# Variants of an antibody Fv against a bacterial nucleotidyl transferase domain

The Fv covers a mixed surface on a bacterial polymerase nucleotidyl transferase domain-containing protein: a cluster of aspartates on strands and loops, a helix bearing hydrophobic side chains and glutamates, and a basic flank. All structures here are computed, as is every judgement of how an edit affects binding.

Target: MSKVKLQDWISDRIKATPEQIAEYCDRWKITEFALFGSVLRDDFRPDSDIDVLVTFALDRDLTLNSYIKMQEEIEALFKRDVDLVHKQYLKNPFRRHEILKTQQVIYAIRES

Starting Fv: VH: QVQLQESGPGLVKPSQTLSLTCSFSGFRRPYLNAIDGWIRQPSGKGLEWLAYILGDDRKVYNPSLKSRLTISKDTSKNQVSLKITSVTAADTAVYFCARSWTPESAYWGQGTLVTVSS VL: DIQMTQSTSSLSASVGDRVTITCRASQRINNNLAWYQQKPGKAVKLLIYYASNLRSGVPSRFSGSGSGTDYTLTISSLQQEDFATYFCQQFNTNLLTFGQGTKLEIK

In silico complex, binder last:
Amino acid sequence: MSKVKLQDWISDRIKATPEQIAEYCDRWKITEFALFGSVLRDDFRPDSDIDVLVTFALDRDLTLNSYIKMQEEIEALFKRDVDLVHKQYLKNPFRRHEILKTQQVIYAIRES
Amino acid sequence: QVQLQESGPGLVKPSQTLSLTCSFSGFRRPYLNAIDGWIRQPSGKGLEWLAYILGDDRKVYNPSLKSRLTISKDTSKNQVSLKITSVTAADTAVYFCARSWTPESAYWGQGTLVTVSS
Amino acid sequence: DIQMTQSTSSLSASVGDRVTITCRASQRINNNLAWYQQKPGKAVKLLIYYASNLRSGVPSRFSGSGSGTDYTLTISSLQQEDFATYFCQQFNTNLLTFGQGTKLEIK
Repeated sequence: MSKVKLQDWISDRIKATPEQIAEYCDRWKITEFALFGSVLRDDFRPDSDIDVLVTFALDRDLTLNSYIKMQEEIEALFKRDVDLVHKQYLKNPFRRHEILKTQQVIYAIRES
Repeated sequence: QVQLQESGPGLVKPSQTLSLTCSFSGFRRPYLNAIDGWIRQPSGKGLEWLAYILGDDRKVYNPSLKSRLTISKDTSKNQVSLKITSVTAADTAVYFCARSWTPESAYWGQGTLVTVSS
Repeated sequence: DIQMTQSTSSLSASVGDRVTITCRASQRINNNLAWYQQKPGKAVKLLIYYASNLRSGVPSRFSGSGSGTDYTLTISSLQQEDFATYFCQQFNTNLLTFGQGTKLEIK
């Protein structure tokens, strides 16, 4: 297992600690949690959304209720709107390339 | 400012395929995790969900209608579509599209009437 | 799947009345319930989510309560614009279901 250090300026923007993010990811079977978009740039504003890319464990079972609840919990944690993007449905190749090129992974688990 | 607009044929003959399209506008940005769906209401009756498509492209269909339904989305056009094959008079209803990503963030269109008649 | 029952299909009331609309689920739904308002030719409007949470912009005269299988929508002092049809909807399972609706009519 490994953990990803959350830089202080990012922690201030998202209002969450590495421990909170790790607990959220463990609960929802998320194996990689990354930020992208304006939260990583100087044009981030008080009304900006936080863009998040998540990768799920292959064998997880996600119902409609859990899908909705997962969205609601991350917005409550970050205290603002969150665009929670699932890597599996990120199909536009130009958008996928740009997100993967510009993302910052803040939580990941290594298989051991 | 947020709008969902259903577009459909108005009148369809029995045994034909009913095609519906929902266009989304006024959302601050594309919500890639949005849940888009279709609901119908026969005259004087209750609401019946038909299908929805999740942000991870998983499709869920009402089991009683599953063999006749196809839901699809086109994110480049910001649209979701529904097809119903082999229609009968029982498919006459007002058809609504809806979008949600949290329980509080549920938005519906105004509905479009589809009549199945010879 | 989960059957949702609104036993009252039509309800007559006057402006200023307190109105209560009920909804029963065929099994526990863990407060995964929404209330909607429907007027002819208009988009369906979400009022209440998670059984008791008032959606932003909905007047405070609307409230929701209940747990388990039994849920209620209350309008504390009925206004002219509140004459409409009200639906409950469960989202506890993948197979979404609605109550039959309760039409609130002017007395």

Numbering is sequential along each chain. Binder residues are marked heavy or light, and all others are the target's. Each mutant is made from, and compared with, the best design so far, called the parent.

1. Heavy R28Q/light F91Y replaces a CDR-H1 arginine that pairs with Asp49 and Asp81, and a CDR-L3 phenylalanine that grazes Asn65. Predicted affinity stands below the parent's. The mutant cannot be placed reliably, so the missing charge is only a suspect, and the two edits cannot be separated.

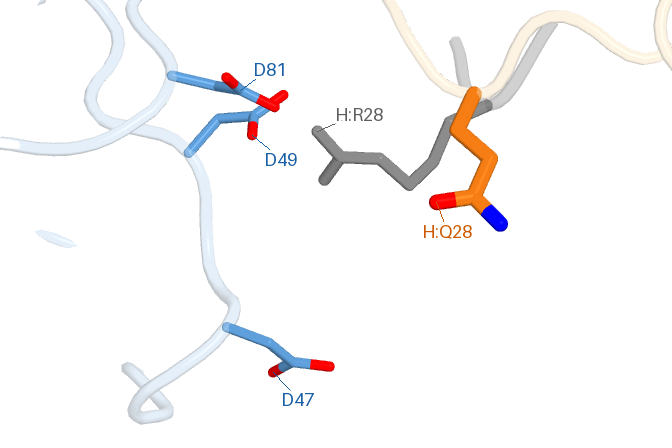
Heavy R28Q is laid onto the parent's pose, old side chain gray and new orange, with target Asp47, Asp49 and Asp81 in blue. These views use one predicted model apiece and draw its polar contacts as dashes; the text goes by what most predictions agree on, which may be fewer bonds.

2. Heavy N33S shortens a CDR-H1 residue that hydrogen-bonds to Gln71, lies against Leu84 and bonds to Tyr67 through its backbone. The predicted outlook is positive, and this becomes the parent. Serine keeps the Tyr67 bond and adds backbone and side-chain bonds to Asp83, probably because it fits closer to that strand. Heavy Arg29 meanwhile shifts from Asp49 and Asp51 toward Glu75 and Asp81.

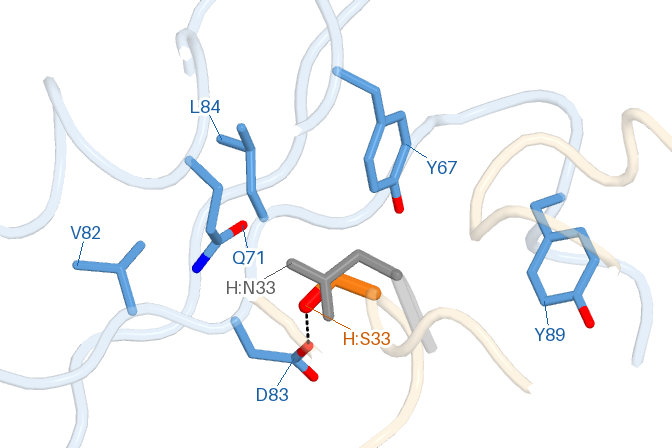
Heavy N33S is shown with target Tyr67, Gln71, Asp83 and Leu84.

3. Heavy S33K/light N94L changes that serine and a CDR-L3 asparagine bonded to the Leu64 backbone. Modelled binding is severely impaired. No trustworthy pose emerges. Lysine may crowd the strand, and leucine's side chain cannot hydrogen-bond, so either could be responsible.

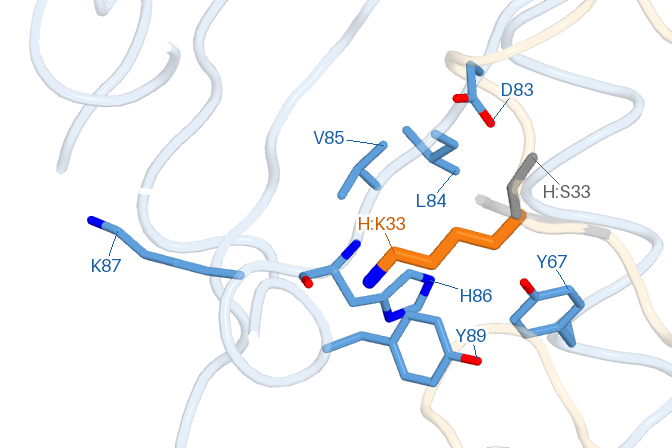
Heavy S33K is laid onto the parent's pose beside target Tyr67, Asp83 and Leu84.

4. Heavy Y52H alters a CDR-H2 ring resting on Leu64. The mutant is predicted to engage less strongly than the parent. Histidine still meets Leu64, but a smaller, more polar ring presumably covers it less well.

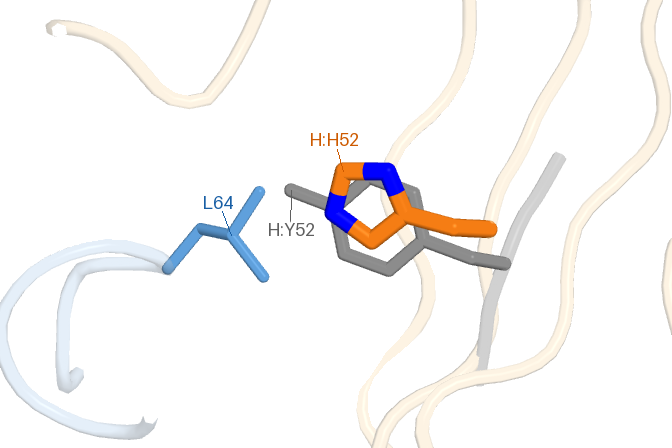
Heavy Y52H is shown with target Leu64.

5. Heavy L32F enlarges a CDR-H1 side chain lying against Asp83. Computed affinity stands level with the parent's, and leucine stays. The ring also reaches Val85 and Arg95, so there seems to be room for bulk but little reward.

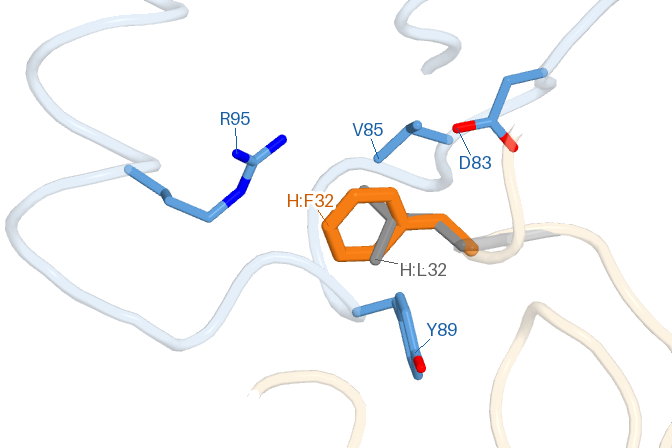
Heavy L32F is shown with target Asp83, Val85 and Arg95.

6. Heavy R29T/light F91L replaces the CDR-H1 arginine paired with Glu75 and Asp81, along with the phenylalanine near Asn65. The predicted outlook is strongly negative. The pose is uncertain. Lost salt bridges are a plausible cause, though the light-chain edit may contribute.

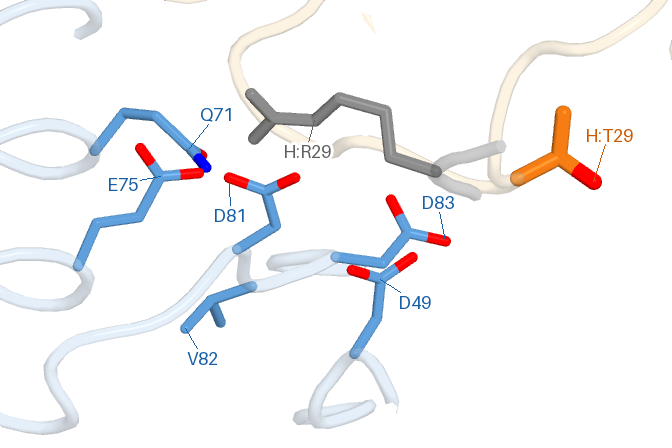
Heavy R29T is laid onto the parent's pose near target Glu75, Asp81 and Asp83.

7. Heavy R29K offers Glu75 and Asp81 a different cation. Modelled binding is impaired. Lysine keeps the Glu75 salt bridge but merely touches Asp81, suggesting that arginine's broader head spans these two carboxylates better.

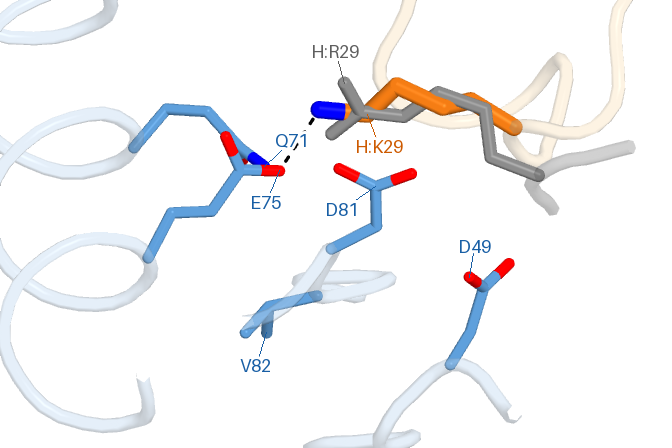
Heavy R29K is shown with target Asp49, Glu75 and Asp81.

8. Heavy W101R replaces a CDR-H3 tryptophan that only brushes Ile68 and Gln71. The mutant is predicted to engage far more strongly and becomes the parent. Arginine pairs with Glu75 and Asp81 and bonds to the Val82 backbone. Heavy Arg29 returns to Asp51, while heavy Arg28 gains Asp49 and the Asp47 backbone. The benefit could come from the new charge, from removing a poorly seated ring, or from this rearrangement.

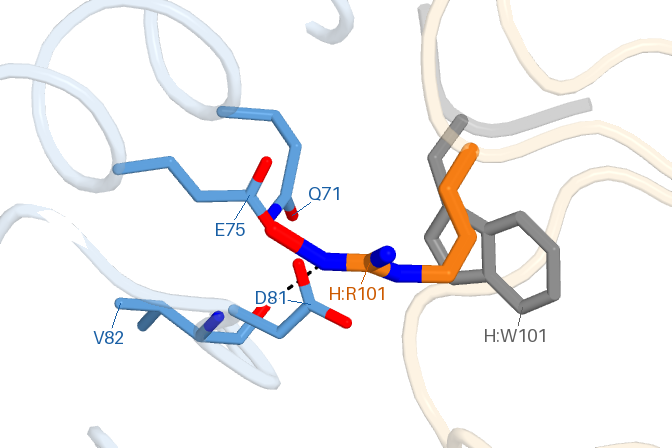
Heavy W101R is shown with target Gln71, Glu75, Asp81 and Val82.

9. Heavy Y31R/L32T changes two CDR-H1 neighbours: a tyrosine hydrogen-bonded to Asp49 and Asp81, and a leucine now resting on Val85 and Arg95. Predicted affinity falls far below the parent's. Arginine pairs with Asp49 and threonine bonds to Asp83 and Arg95, but these polar links apparently cannot replace the lost packing. Contacts in CDR-H2 and CDR-H3 also slip, and neither edit can be blamed alone.

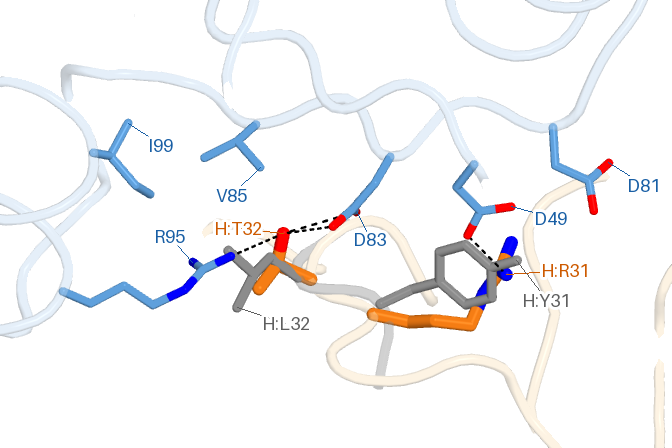
Heavy Y31R/L32T is shown with target Asp49, Asp83, Val85 and Arg95.

10. Heavy S33A removes a hydroxyl that here bonds to Gln71 and Asp83. The computed outlook is strongly negative. Alanine retains the backbone bonds and packing, but heavy Arg58 loses its Asp61 salt bridge, heavy Ile35 leaves Ile68, and heavy Arg101 releases Val82. In this parent, the hydroxyl may help seat the wider interface.

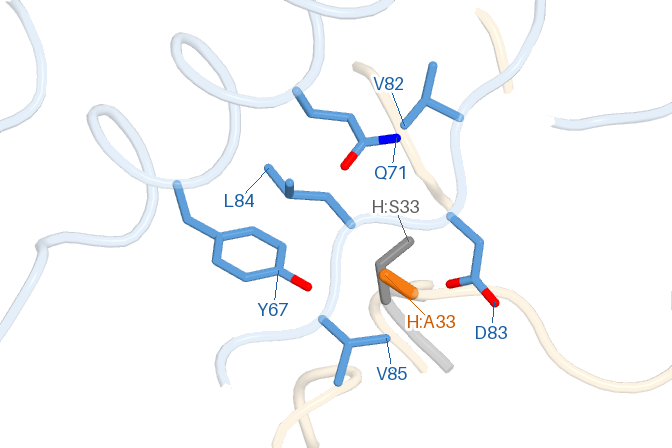
Heavy S33A is shown with target Tyr67, Gln71, Asp83 and Leu84.

11. Heavy T102R replaces a CDR-H3 threonine touching Glu72. Modelled binding is essentially unchanged, and the edit is dropped. Arginine forms salt bridges to Glu75 and Asp81, perhaps redundantly, since heavy Arg101 already serves both. Heavy Glu104 also approaches Glu72, and that repulsion could offset a gain.

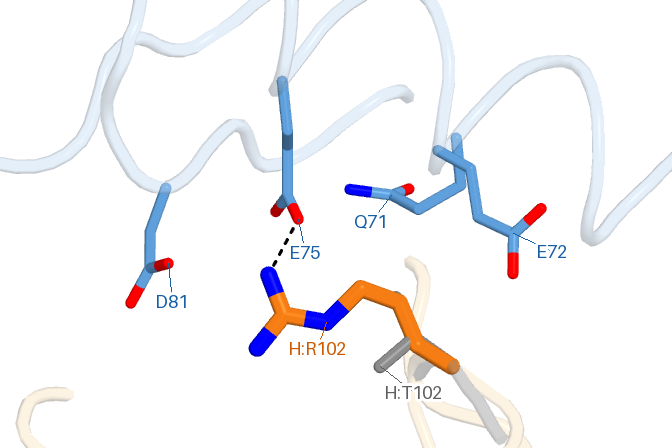
Heavy T102R is shown with target Glu72, Glu75 and Asp81.

12. Light N32S trims a CDR-L1 residue in glancing contact with Asn65. The mutant is expected to engage about as strongly as the parent, which stays. Serine skims Asn65 too, suggesting a peripheral position, although heavy Thr102 leaves Glu72.

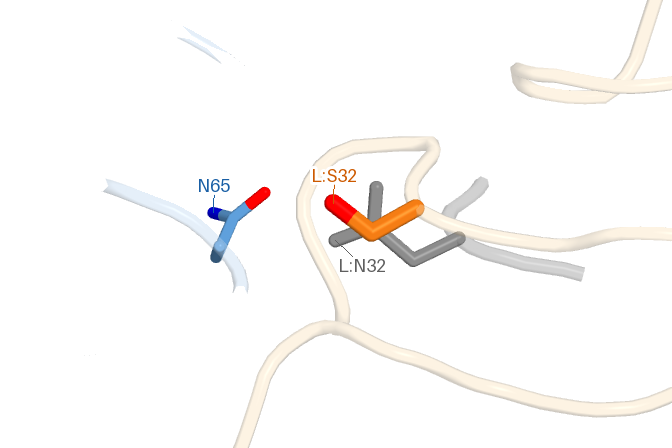
Light N32S is shown with target Asn65.

13. Heavy I35M replaces a branched CDR-H1 side chain nestled against Tyr67 and Ile68. Computed affinity stands far below the parent's. Methionine touches Leu64 instead, and heavy Arg58 leaves Tyr89. This part of the helix seems to need a particular shape as well as hydrophobicity.

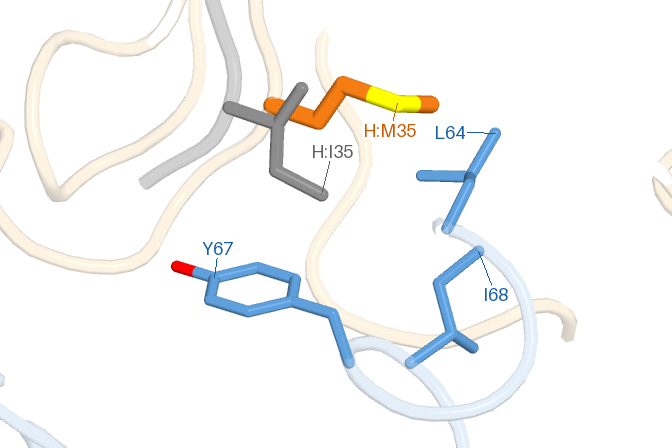
Heavy I35M is shown with target Leu64, Tyr67 and Ile68.

14. Heavy R28K/D56E changes the arginine holding Asp47 and Asp49, and a CDR-H2 aspartate that pairs with Arg95 and bonds to the Tyr89 and Lys91 backbones. The predicted outlook is positive, and both edits carry forward. Lysine keeps the arginine's contacts and also lies against Asp49. Glutamate retains Arg95 and Lys91 while trading Tyr89 for the Asn92 backbone. Heavy Gly55 gains a bond to Tyr67, and heavy Ser76, in the framework, gains one to Arg95. Glutamate's longer reach may help, but neither edit is tested alone.

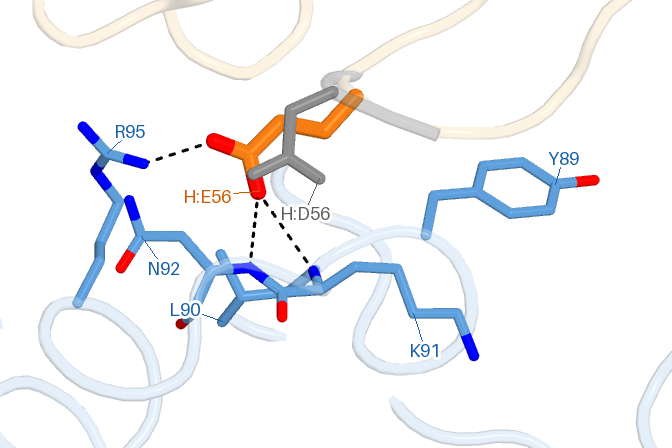
Heavy D56E is shown with target Tyr89, Lys91, Asn92 and Arg95.

15. Heavy R101Q neutralizes the arginine holding Glu75, Asp81 and Val82. Modelled binding is about unchanged, and arginine stays. Glutamine only grazes Ile68, Gln71 and Val82, so the contacts do not explain the result. The earlier gain here may owe more to losing tryptophan than to adding salt bridges.

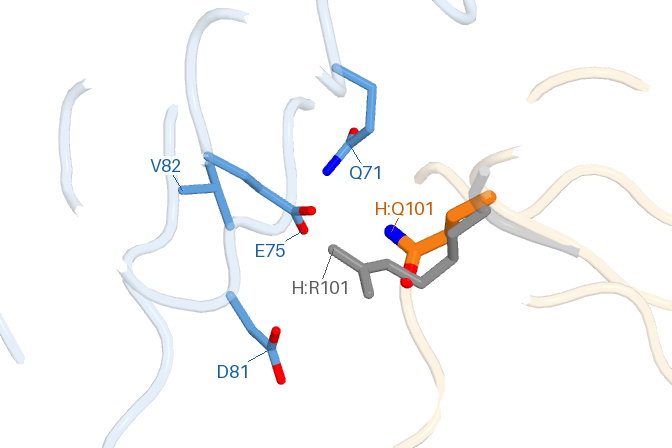
Heavy R101Q is shown with target Gln71, Glu75, Asp81 and Val82.

16. Heavy R29K recurs, with the arginine now pairing with Asp49, Asp51 and Asp83. The mutant is predicted to engage about as strongly as the parent, which is retained. Lysine bridges Asp51 and Asp83 and still touches Asp49. This cluster apparently accepts either cation more readily than Glu75 and Asp81 do.

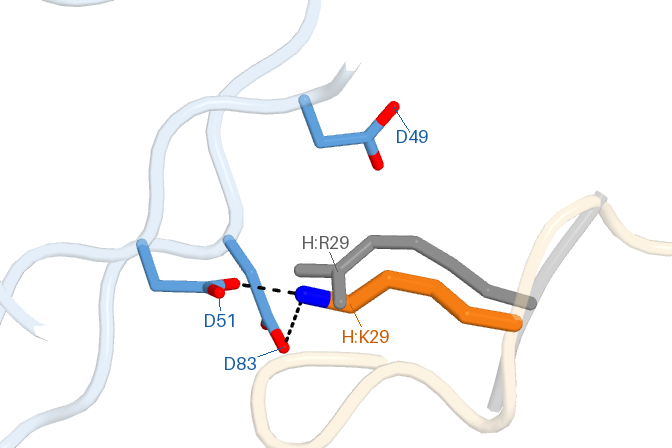
Heavy R29K is shown with target Asp49, Asp51 and Asp83.

17. Heavy S33A also recurs, with the hydroxyl now bonded only to Asp83. Predicted affinity stands level with the parent's, and serine stays. Alanine again keeps the backbone bonds and packing, but this time no contacts slip elsewhere. This parent may depend less on the hydroxyl for its seating.

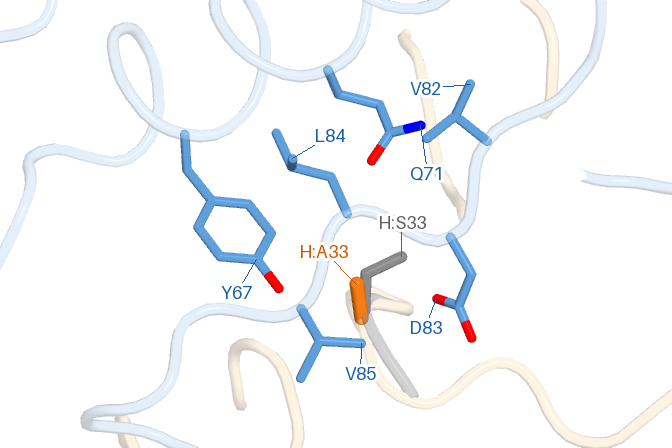
Heavy S33A is shown with target Tyr67, Asp83 and Leu84.

18. Light Y50D replaces a CDR-L2 tyrosine that leans on and hydrogen-bonds to Glu72. The computed outlook is neutral, and the parent stands. Aspartate pairs with Lys69 but sits near the like-charged Glu72. These effects may cancel, as may the contacts gained and lost elsewhere.

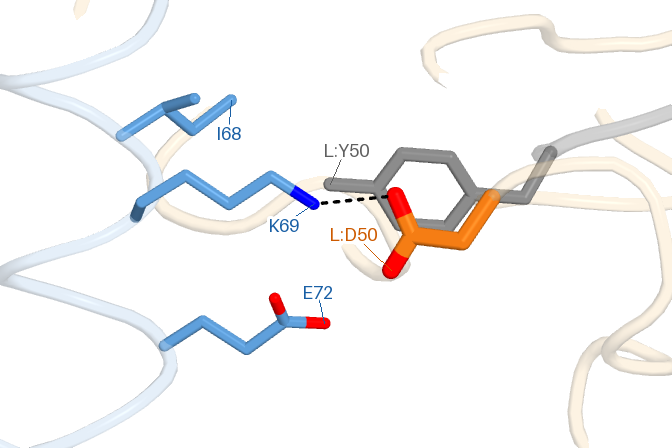
Light Y50D is shown with target Ile68, Lys69 and Glu72.

The best design is mutant 14, carrying heavy R28K/N33S/D56E/W101R. Its interface is modelled with confidence, and its predicted binding is far better than the starting Fv's.

Final Fv: VH: QVQLQESGPGLVKPSQTLSLTCSFSGFKRPYLSAIDGWIRQPSGKGLEWLAYILGEDRKVYNPSLKSRLTISKDTSKNQVSLKITSVTAADTAVYFCARSRTPESAYWGQGTLVTVSS VL: DIQMTQSTSSLSASVGDRVTITCRASQRINNNLAWYQQKPGKAVKLLIYYASNLRSGVPSRFSGSGSGTDYTLTISSLQQEDFATYFCQQFNTNLLTFGQGTKLEIK

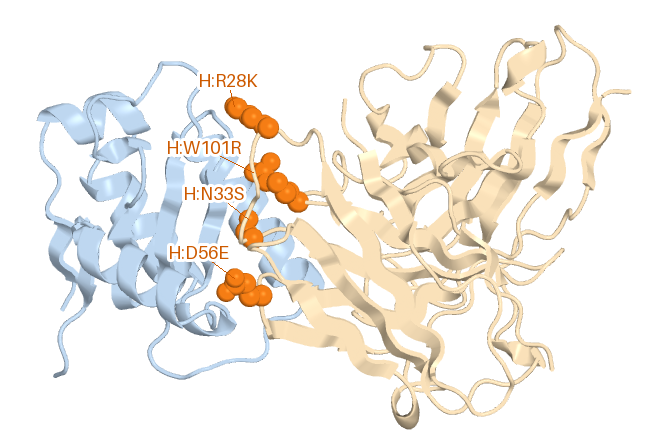
The final complex shows the target in pale blue and the binder in pale orange, with side chains that differ from the start as orange spheres.

The predictions favor an interface carried mainly by the heavy chain. The target's aspartate cluster suits cations at heavy 28 and 29, with arginine the safer choice at 29. Beside them, heavy Tyr31 and a sizeable hydrophobe at heavy 32 are best not exchanged together for polar residues. Heavy 33 favors a small side chain against Asp83, with serine more dependable than alanine.

On the helix, the models prefer isoleucine over methionine at heavy 35 and tyrosine over histidine at heavy 52, while Arg95 is met by an acid at heavy 56. Heavy 101 favors a flexible polar residue, arginine or glutamine, over tryptophan. Extra charge at heavy 102 or light 50 brings no predicted gain, and an edit tolerated in one parent can be costly in another.